Q: What chemical problem does this site on a bacterial DUF3850 domain-containing protein pose?

A: It mixes aromatic and aliphatic side chains with charged ones, across helix, strand and loop. A binder has to cover the greasy surface while accommodating the charges beside it. All structures here are models, and every effect on binding is predicted rather than measured.

Q: The target sequence is: MSRQHHYLKCETEYFQAIECGEKKFEFRKNDRNFTEYDMVYLVETVQEIETGRTLPALEIKYILYGPAFGLPEEYCIFNW

The starting binder, a nanobody, is: EVQLVESGGGLVQAGGSLRLSCVASGITISLHLMAWYRQPPGNERDWVATIFEGLLFYADSVKGRFTVSRDNAKNTLYLQMNSLEPEDTATYYCWDLFHNIWGQGTLVTVSS

Computed backbone of the complex, before any changes:
């Protein structure tokens, strides 16, 4: 099983927080089978329109799958 | 340092309403997974509700009666509790997952 590469849209306020290091986690529906070692490419959007900016690849270091802490089963939290 | 301070608890009659506040410092609550828990007297803490970005999740026992919201400018998390029942009597805590930090709690007593 090889590592996957995920391109994910990210609204500008969260994108910028990740860019500056203030936000270090993502909360997503696990509709793409996110796993450790996968690479994530965050694509900046404003009101769902891409700005043309994408952050350098982020490697998933840790992932927590729901259900946990009120997270439904189909959701996960991961960081890099 | 990260601190969470709950307030707004008190004594209320069954069927009444109450709004709890949790003021945060040292974190930006809009970027964190925040939750409300409650601890009934003599029992374990139970999950009540979670907010993360635009997503809201509620325990079945409070759906339709409790609403979580936040005011990002005040860095404050709210829990609006309506149609209160005596079984809602508990100390209510706000919680930040990423730092695993709890507030001191605020007591809600619902009388019949």
């Amino acid at each position: 099983m090889s590592r996957q590469h995920h391109y994910l849209k990210c609204e500008t306020e969260y994108f910028q927080a990740i860019e500056c290091g203030e936000k270090k986690f993502e909360f997503r529906k696990n509709d793409r089978n996110f796993t450790e070692y996968d690479m994530v490419y965050l694509v900046e959007t404003v009101q769902e329109i891409e700005t043309g900016r994408t952050l350098p690849a982020l490697e998933i270091k840790y992932i927590l799958y729901g259900p946990a802490f009120g997270l439904p089963e189909e959701y996960c939290i991961f960081n890099w | 340092e990260v601190q969470l301070v709950e307030s707004g608890g008190g004594l209320v009659q069954a069927g009444g309403s109450l709004r709890l506040s949790c003021v945060a410092s040292g974190i930006t609550i809009s970027l964190h997974l925040m939750a409300w828990y409650r601890q009934p007297p003599g029992n374990e803490r139970d999950w009540v509700a979670t907010i993360f970005e635009g997503l809201l999740f509620y325990a079945d026992s409070v759906k339709g009666r409790f609403t979580v919201s936040r005011d990002n400018a005040k860095n404050t998390l709210y829990l609006q509790m309506n149609s209160l029942e005596p079984e809602d009597t508990a100390t209510y805590y706000c919680w930040d997952l990423f730092h695993n930090i709890w507030g001191q709690g605020t007591l809600v007593t619902v009388s019949s």

How do we follow the edits?

A: Numbering runs sequentially along each chain, without an antibody scheme. Every edit is in the binder, and each design is made from and compared with the reference, the best design so far.

Q: What's the effect of Leu55Lys on binding?

A: Neutral, as predicted. In CDR2, lysine lies against target Phe27 and Tyr75 just as leucine does, perhaps because its hydrocarbon stem can stand in for leucine. The starting design remains the reference.

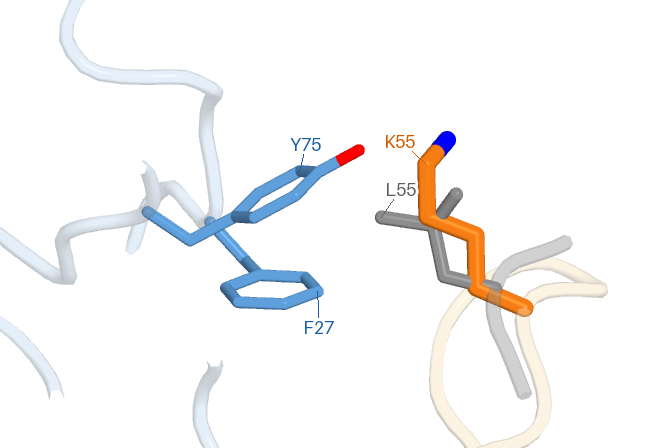
Leu55Lys beside target Phe27 and Tyr75, with the old side chain gray, the new one orange and target residues blue. Only one of the repeated predictions is pictured each time, with dashes for its possible hydrogen bonds; the text goes by what most predictions agree on, which may be fewer bonds.

Q: Any binding benefit from Leu97Gln?

A: None; it's a predicted liability. This CDR3 leucine rests on target Phe69, whereas the glutamine design has no reliable pose. A polar amide is probably a poor partner for that ring, and leucine stays.

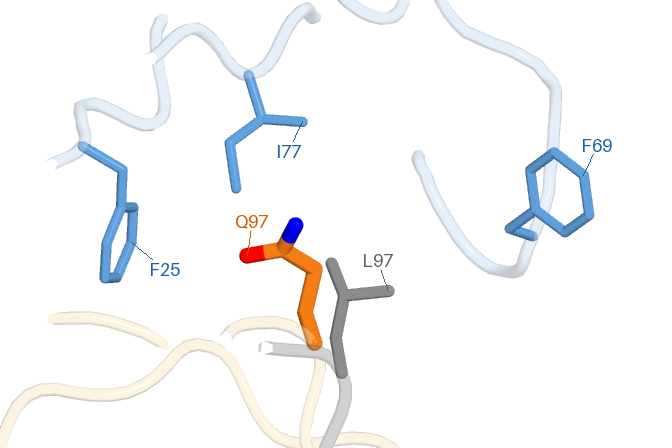
Leu97Gln with target Phe25, Phe69 and Ile77.

Q: What happens to binding when the binder carries Phe57Glu?

A: It is predicted to deteriorate, so the edit is dropped. The CDR2 phenylalanine covers target Phe27 and Pro72. With glutamate the binder cannot be placed confidently, plausibly because a carboxylate gives up water there and gets no partner in return.

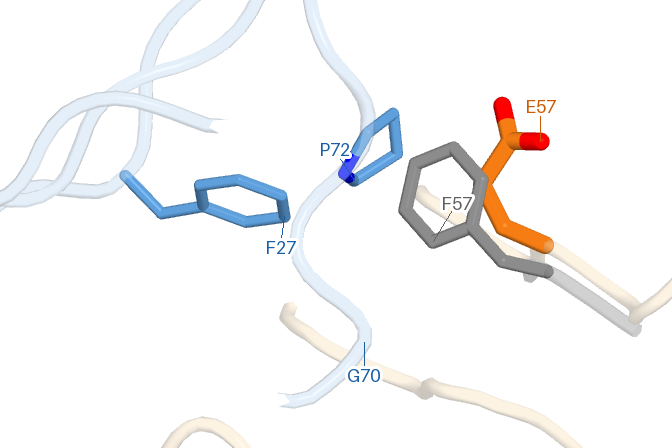
Phe57Glu with target Phe27, Gly70 and Pro72.

Q: Would Ser30Arg + Leu97Tyr outcompete the reference?

A: Yes, it is expected to, and it becomes the reference. Tyrosine keeps leucine's contact with target Phe69 and extends to Leu64 and Ile77, while binder Leu33 also gains Ile77. In CDR1, serine only grazes target Tyr14, and arginine brushes Glu13, Tyr14 and Glu22. Wider nonpolar coverage may help, but the two edits arrive together, so neither can claim the gain.

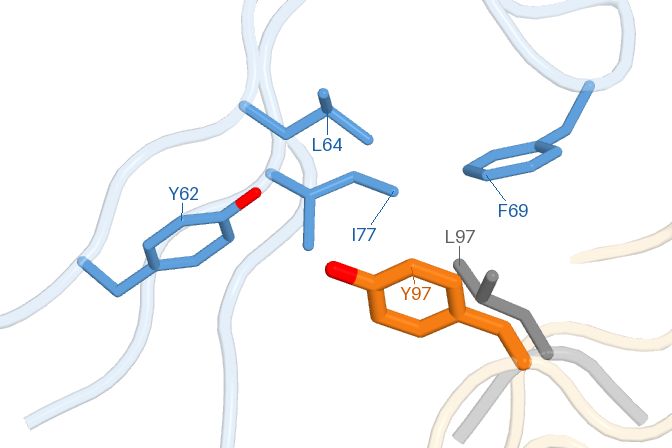
Leu97Tyr with target Tyr62, Leu64, Phe69 and Ile77.

Q: True or false: with Leu31Pro + Leu33Ile, the binder no longer binds as well as the reference.

A: True; predicted binding is far weaker, and both are discarded. In CDR1, Leu31 sits against target Tyr14, Ala17, Glu22 and Lys23, and Leu33 against Ile77. The edited binder has no trustworthy pose. Proline restricts the backbone and isoleucine branches close to it, so either might disturb the loop.

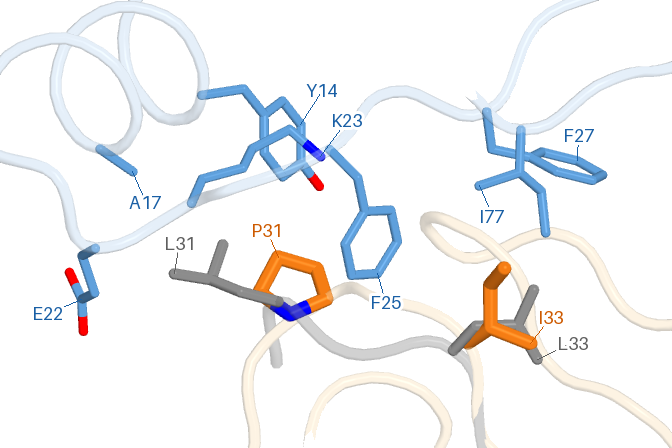
Leu31Pro + Leu33Ile laid onto the reference pose, with target residues including Tyr14, Ala17, Phe27 and Ile77.

Q: Sort Arg30Thr into a bin: stronger binder, weaker binder or no change.

A: A much weaker binder in the prediction, so arginine stays. No dependable pose emerges with threonine. Arginine only skims target Glu13, Tyr14 and Glu22, and such light contacts don't explain so large a loss.

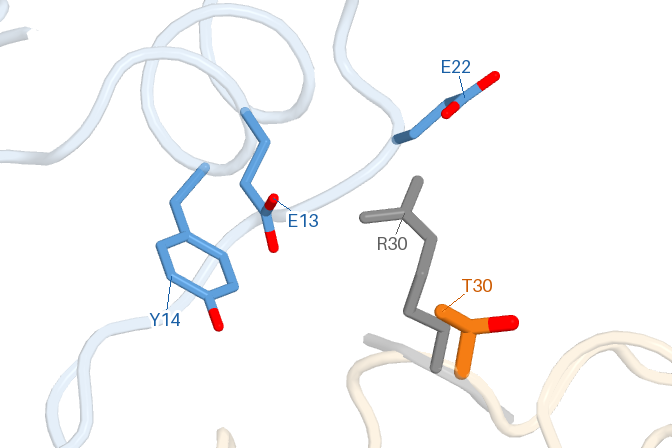
Arg30Thr with target Glu13, Tyr14 and Glu22.

Q: What's the effect of Phe52Tyr + Phe98Ser?

A: Negative, by prediction, and neither is kept. In CDR2, tyrosine retains phenylalanine's contacts with target Phe25 and Phe27, adds Tyr14 and Lys23, and hydrogen-bonds to that lysine. In CDR3, serine hardly reaches the target's Phe25, which Phe98 covers. Binder Leu31 also loses target Ala17 and Glu22, and hydrogen bonds to the target backbone rearrange. Lost packing may outweigh the new bond, though the edits can't be judged separately.

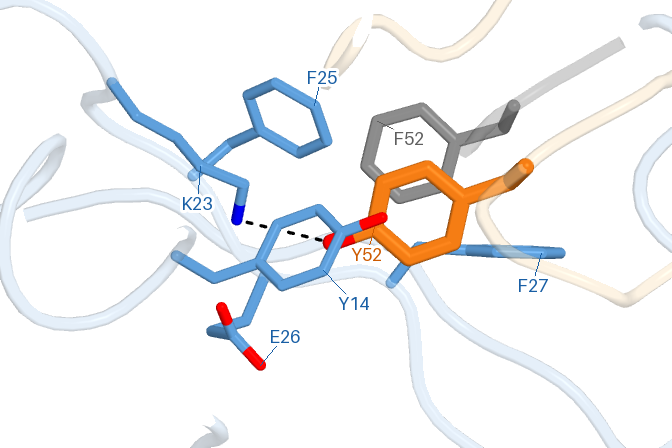
Phe52Tyr with target Tyr14, Lys23, Phe25, Glu26 and Phe27.

Q: Any benefit from Phe57Leu?

A: No benefit and no harm predicted, so the reference stands. Leucine keeps target Phe27 and Pro72 and adds Tyr75. Elsewhere, binder Tyr37 gains a hydrogen bond to the target backbone while binder Thr50 loses one. Nonpolar character seems to matter more at position 57 than a ring does.

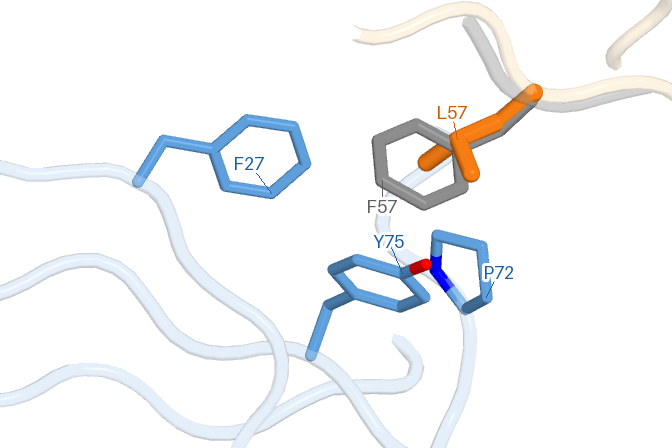
Phe57Leu with target Phe27, Pro72 and Tyr75, the old binder laid onto the new pose.

Q: What happens to binding with Thr50Tyr?

A: It is expected to deteriorate sharply, and threonine stays. This small CDR2 residue hydrogen-bonds to the backbone of target Phe69. Tyrosine yields no credible pose; its ring is probably too large for so close an approach.

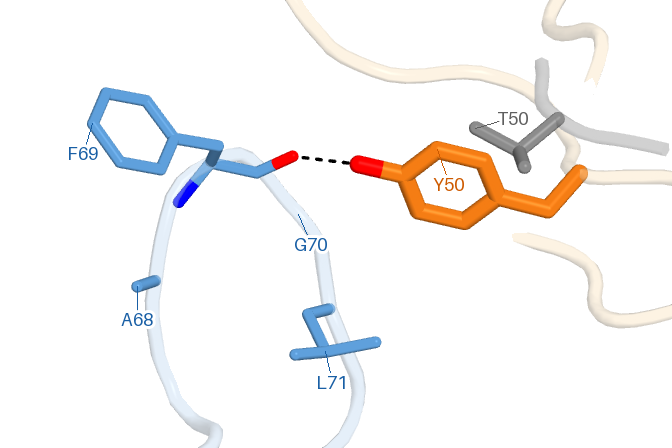
Thr50Tyr with target Ala68, Phe69, Gly70 and Leu71.

Q: Would Tyr97Asp outcompete the reference?

A: No, it is predicted to lose by a wide margin. Tyrosine spans target Leu64, Phe69 and Ile77, while aspartate leaves the binder's placement uncertain. A short, charged side chain seems ill suited to that oily patch, so it is set aside.

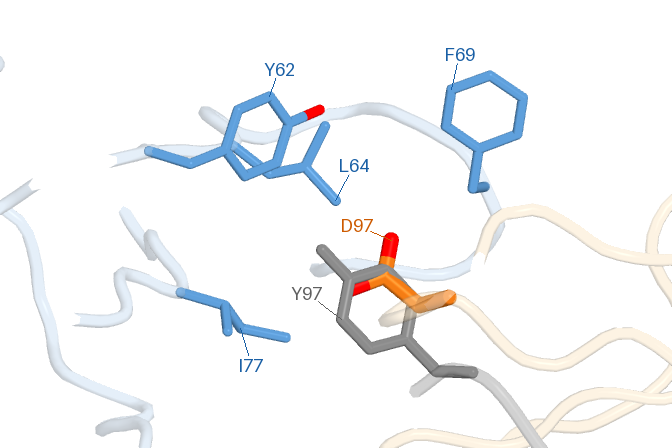
Tyr97Asp with target Tyr62, Leu64, Phe69 and Ile77.

Q: True or false: with Tyr97Asn, the binder no longer matches the reference.

A: True; computed binding is much weaker, and tyrosine stays. Its contacts with target Leu64, Phe69 and Ile77 again give way to an unreliable pose. Asparagine is neutral, so charge alone can't be the trouble. Together with glutamine and aspartate, it suggests a need for nonpolar surface here.

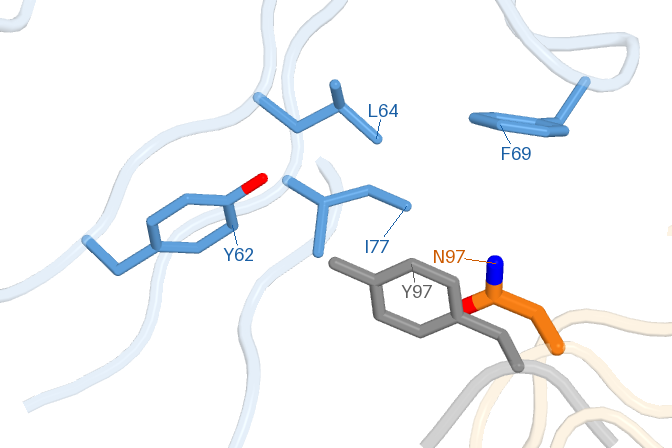
Tyr97Asn with target Tyr62, Leu64, Phe69 and Ile77.

Q: Which bin for Leu55Val: stronger, weaker or no change?

A: No change predicted, and the reference is kept. Leucine here rests on target Phe27, and the shorter valine does too. The position appears forgiving about size.

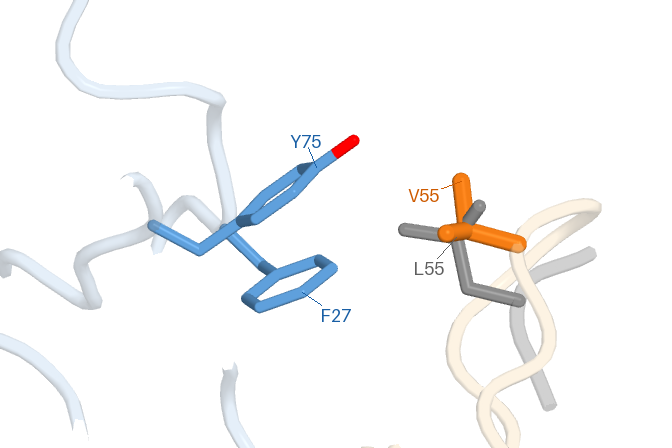
Leu55Val with target Phe27 and Tyr75.

Q: What's the effect of Phe57Tyr?

A: Negative, the prediction says, so it is not adopted. Phenylalanine lies on target Phe27 and Pro72, yet one added hydroxyl leaves no convincing pose. Since leucine is tolerated and glutamate isn't, this spot probably disfavors polar groups.

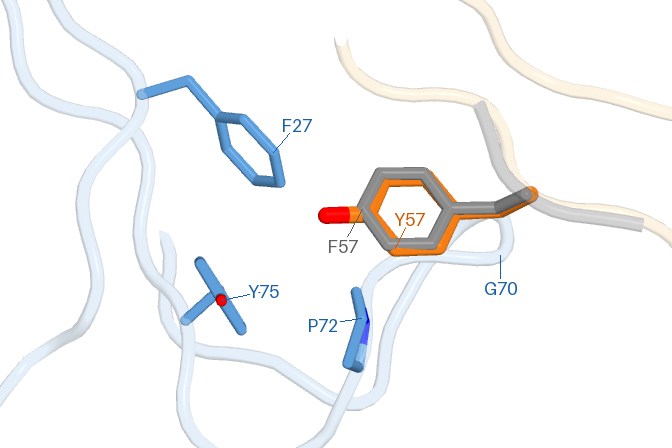
Phe57Tyr with target Phe27, Gly70, Pro72 and Tyr75.

Q: Any binding benefit from Phe52Ile?

A: Yes, a large predicted benefit, making this the reference. Isoleucine touches the same target residues, Phe25 and Phe27, but its neighbors adjust. Binder Glu53 gains target Phe27, binder Leu55 gains Tyr75, binder Leu33 trades Ile77 for Leu71, and binder Phe57 loses Phe27. A smaller hydrophobe may let CDR2 settle better, although the contacts alone don't account for the size of the gain.

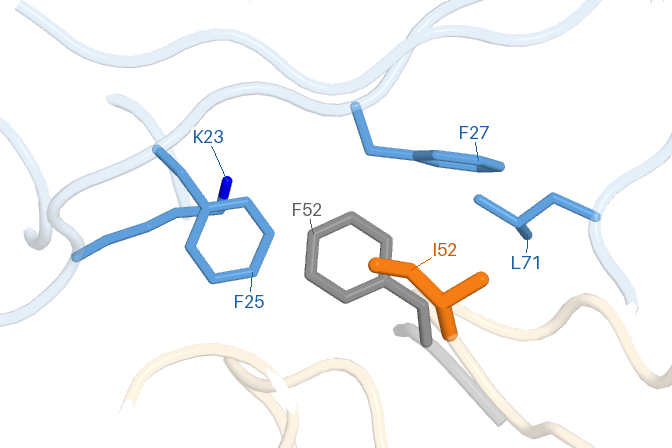
Phe52Ile with target Lys23, Phe25, Phe27 and Leu71.

Q: What happens to binding when the binder carries Thr50Trp?

A: It is modelled as deteriorating greatly, so threonine remains. In place of the hydrogen bond to the backbone of target Phe69, there is no pose to trust. As with tyrosine, crowding against the target's loop is a likely cause.

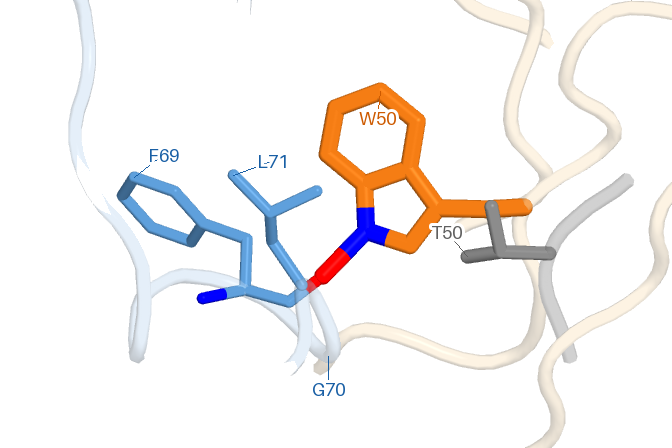
Thr50Trp with target Phe69, Gly70 and Leu71.

Q: Would Leu55Lys, made on the current reference, outcompete it?

A: Plausibly not; the predictions are evenly matched, and leucine stays. Lysine again preserves the contacts with target Phe27 and Tyr75, though binder Phe98 slips off target Phe25. The tolerance at position 55 holds in this background too.

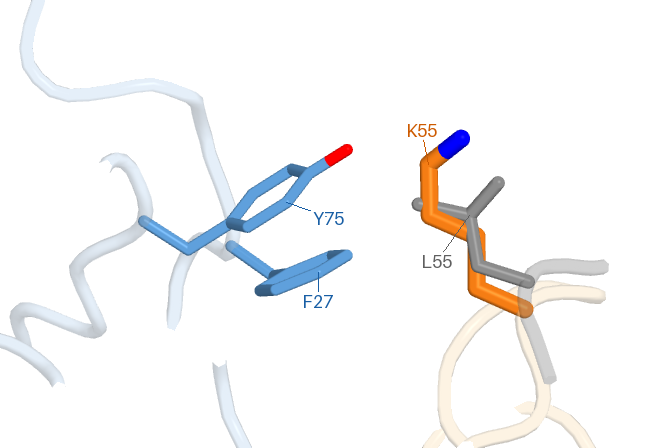
Leu55Lys with target Phe27 and Tyr75.

Q: True or false: with Leu31Phe, the binder no longer binds as well as the reference.

A: False; it is predicted to bind better and becomes the reference. Phenylalanine keeps target Tyr14, Ala17 and Lys23 and exchanges Glu22 for Phe25. Target Glu22 loses its hydrogen bond with binder Thr28 but forms a salt bridge with binder Arg30. Binder Leu33 and Ile52 gain target Ile77, while Leu33 leaves Leu71 and binder Trp47 loses a bond to the target backbone. The ring may suit its aromatic neighbors while leaving the glutamate to a charged partner.

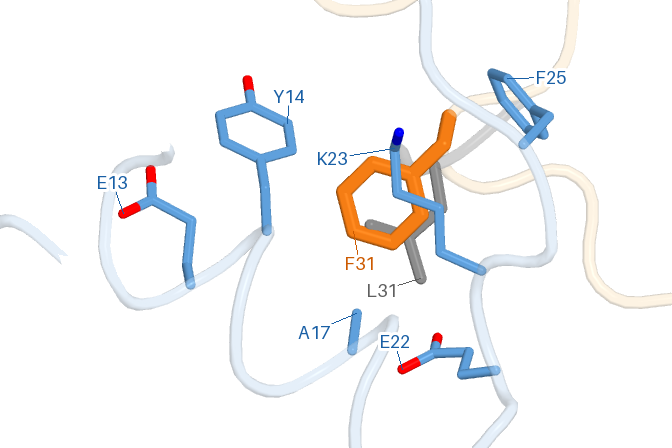
Leu31Phe with target residues including Tyr14, Ala17, Glu22, Lys23 and Phe25.

Q: Sort Phe31Ile + Tyr97Lys: stronger, weaker or no change?

A: Weaker, as computed, so both are left out. Isoleucine gives up target Phe25 for Glu22, and lysine keeps Phe69 but loses Leu64. Binder Arg30's salt bridge disappears, as do the contacts of binder Leu33 and Ile52 with target Ile77, and binder Glu53 comes near the like-charged target Glu26. Losing either ring could contribute.

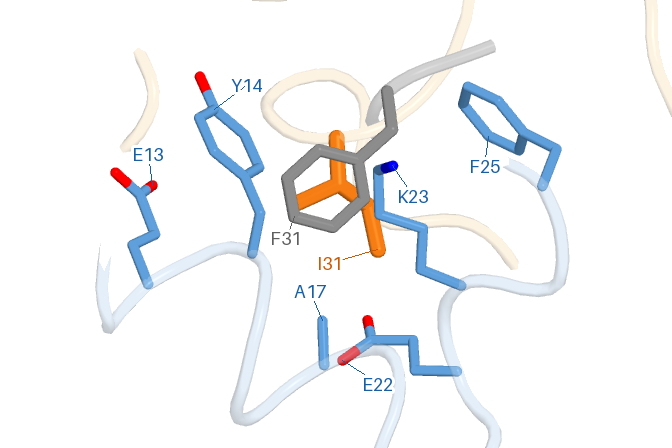
Phe31Ile with target residues including Tyr14, Ala17, Glu22, Lys23 and Phe25.

Q: Which design is best overall?

A: The one carrying Ser30Arg + Leu31Phe + Phe52Ile + Leu97Tyr. It is predicted to bind far better than the start, with moderate confidence in its modelled interface.

Its sequence is: EVQLVESGGGLVQAGGSLRLSCVASGITIRFHLMAWYRQPPGNERDWVATIIEGLLFYADSVKGRFTVSRDNAKNTLYLQMNSLEPEDTATYYCWDYFHNIWGQGTLVTVSS

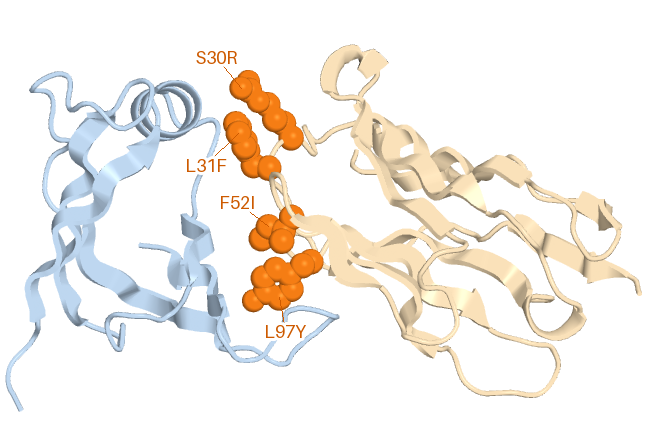
The final complex, with the target pale blue, the binder pale orange and side chains that differ from the start as orange spheres.

Q: What does this target want from a binder?

A: The predictions favor broad nonpolar coverage with a few polar anchors. That means phenylalanine at binder position 31 against target Tyr14 and Phe25, and isoleucine at 52 against target Phe27 and Ile77. Position 57 takes phenylalanine or leucine near target Pro72, and 97 suits a large, mostly nonpolar residue such as tyrosine over target Leu64 and Phe69. Binder Leu33, Trp47, Trp95 and Phe98 complete the cover, though none is tested alone.

The binder's polar anchors are Arg30, paired with target Glu22; the unvaried Glu53, paired with target Lys23; and the small Thr50, bonded to the backbone of target Phe69. Position 55 accepts leucine, valine or lysine without a predicted gain.

The predictions disfavor bulky rings at binder position 50, glutamate or tyrosine at 57, amides or aspartate at 97, and threonine at 30. Proline at 31, isoleucine at 31 or 33, tyrosine at 52, lysine at 97 and serine at 98 also call for caution, though each appears only alongside another edit.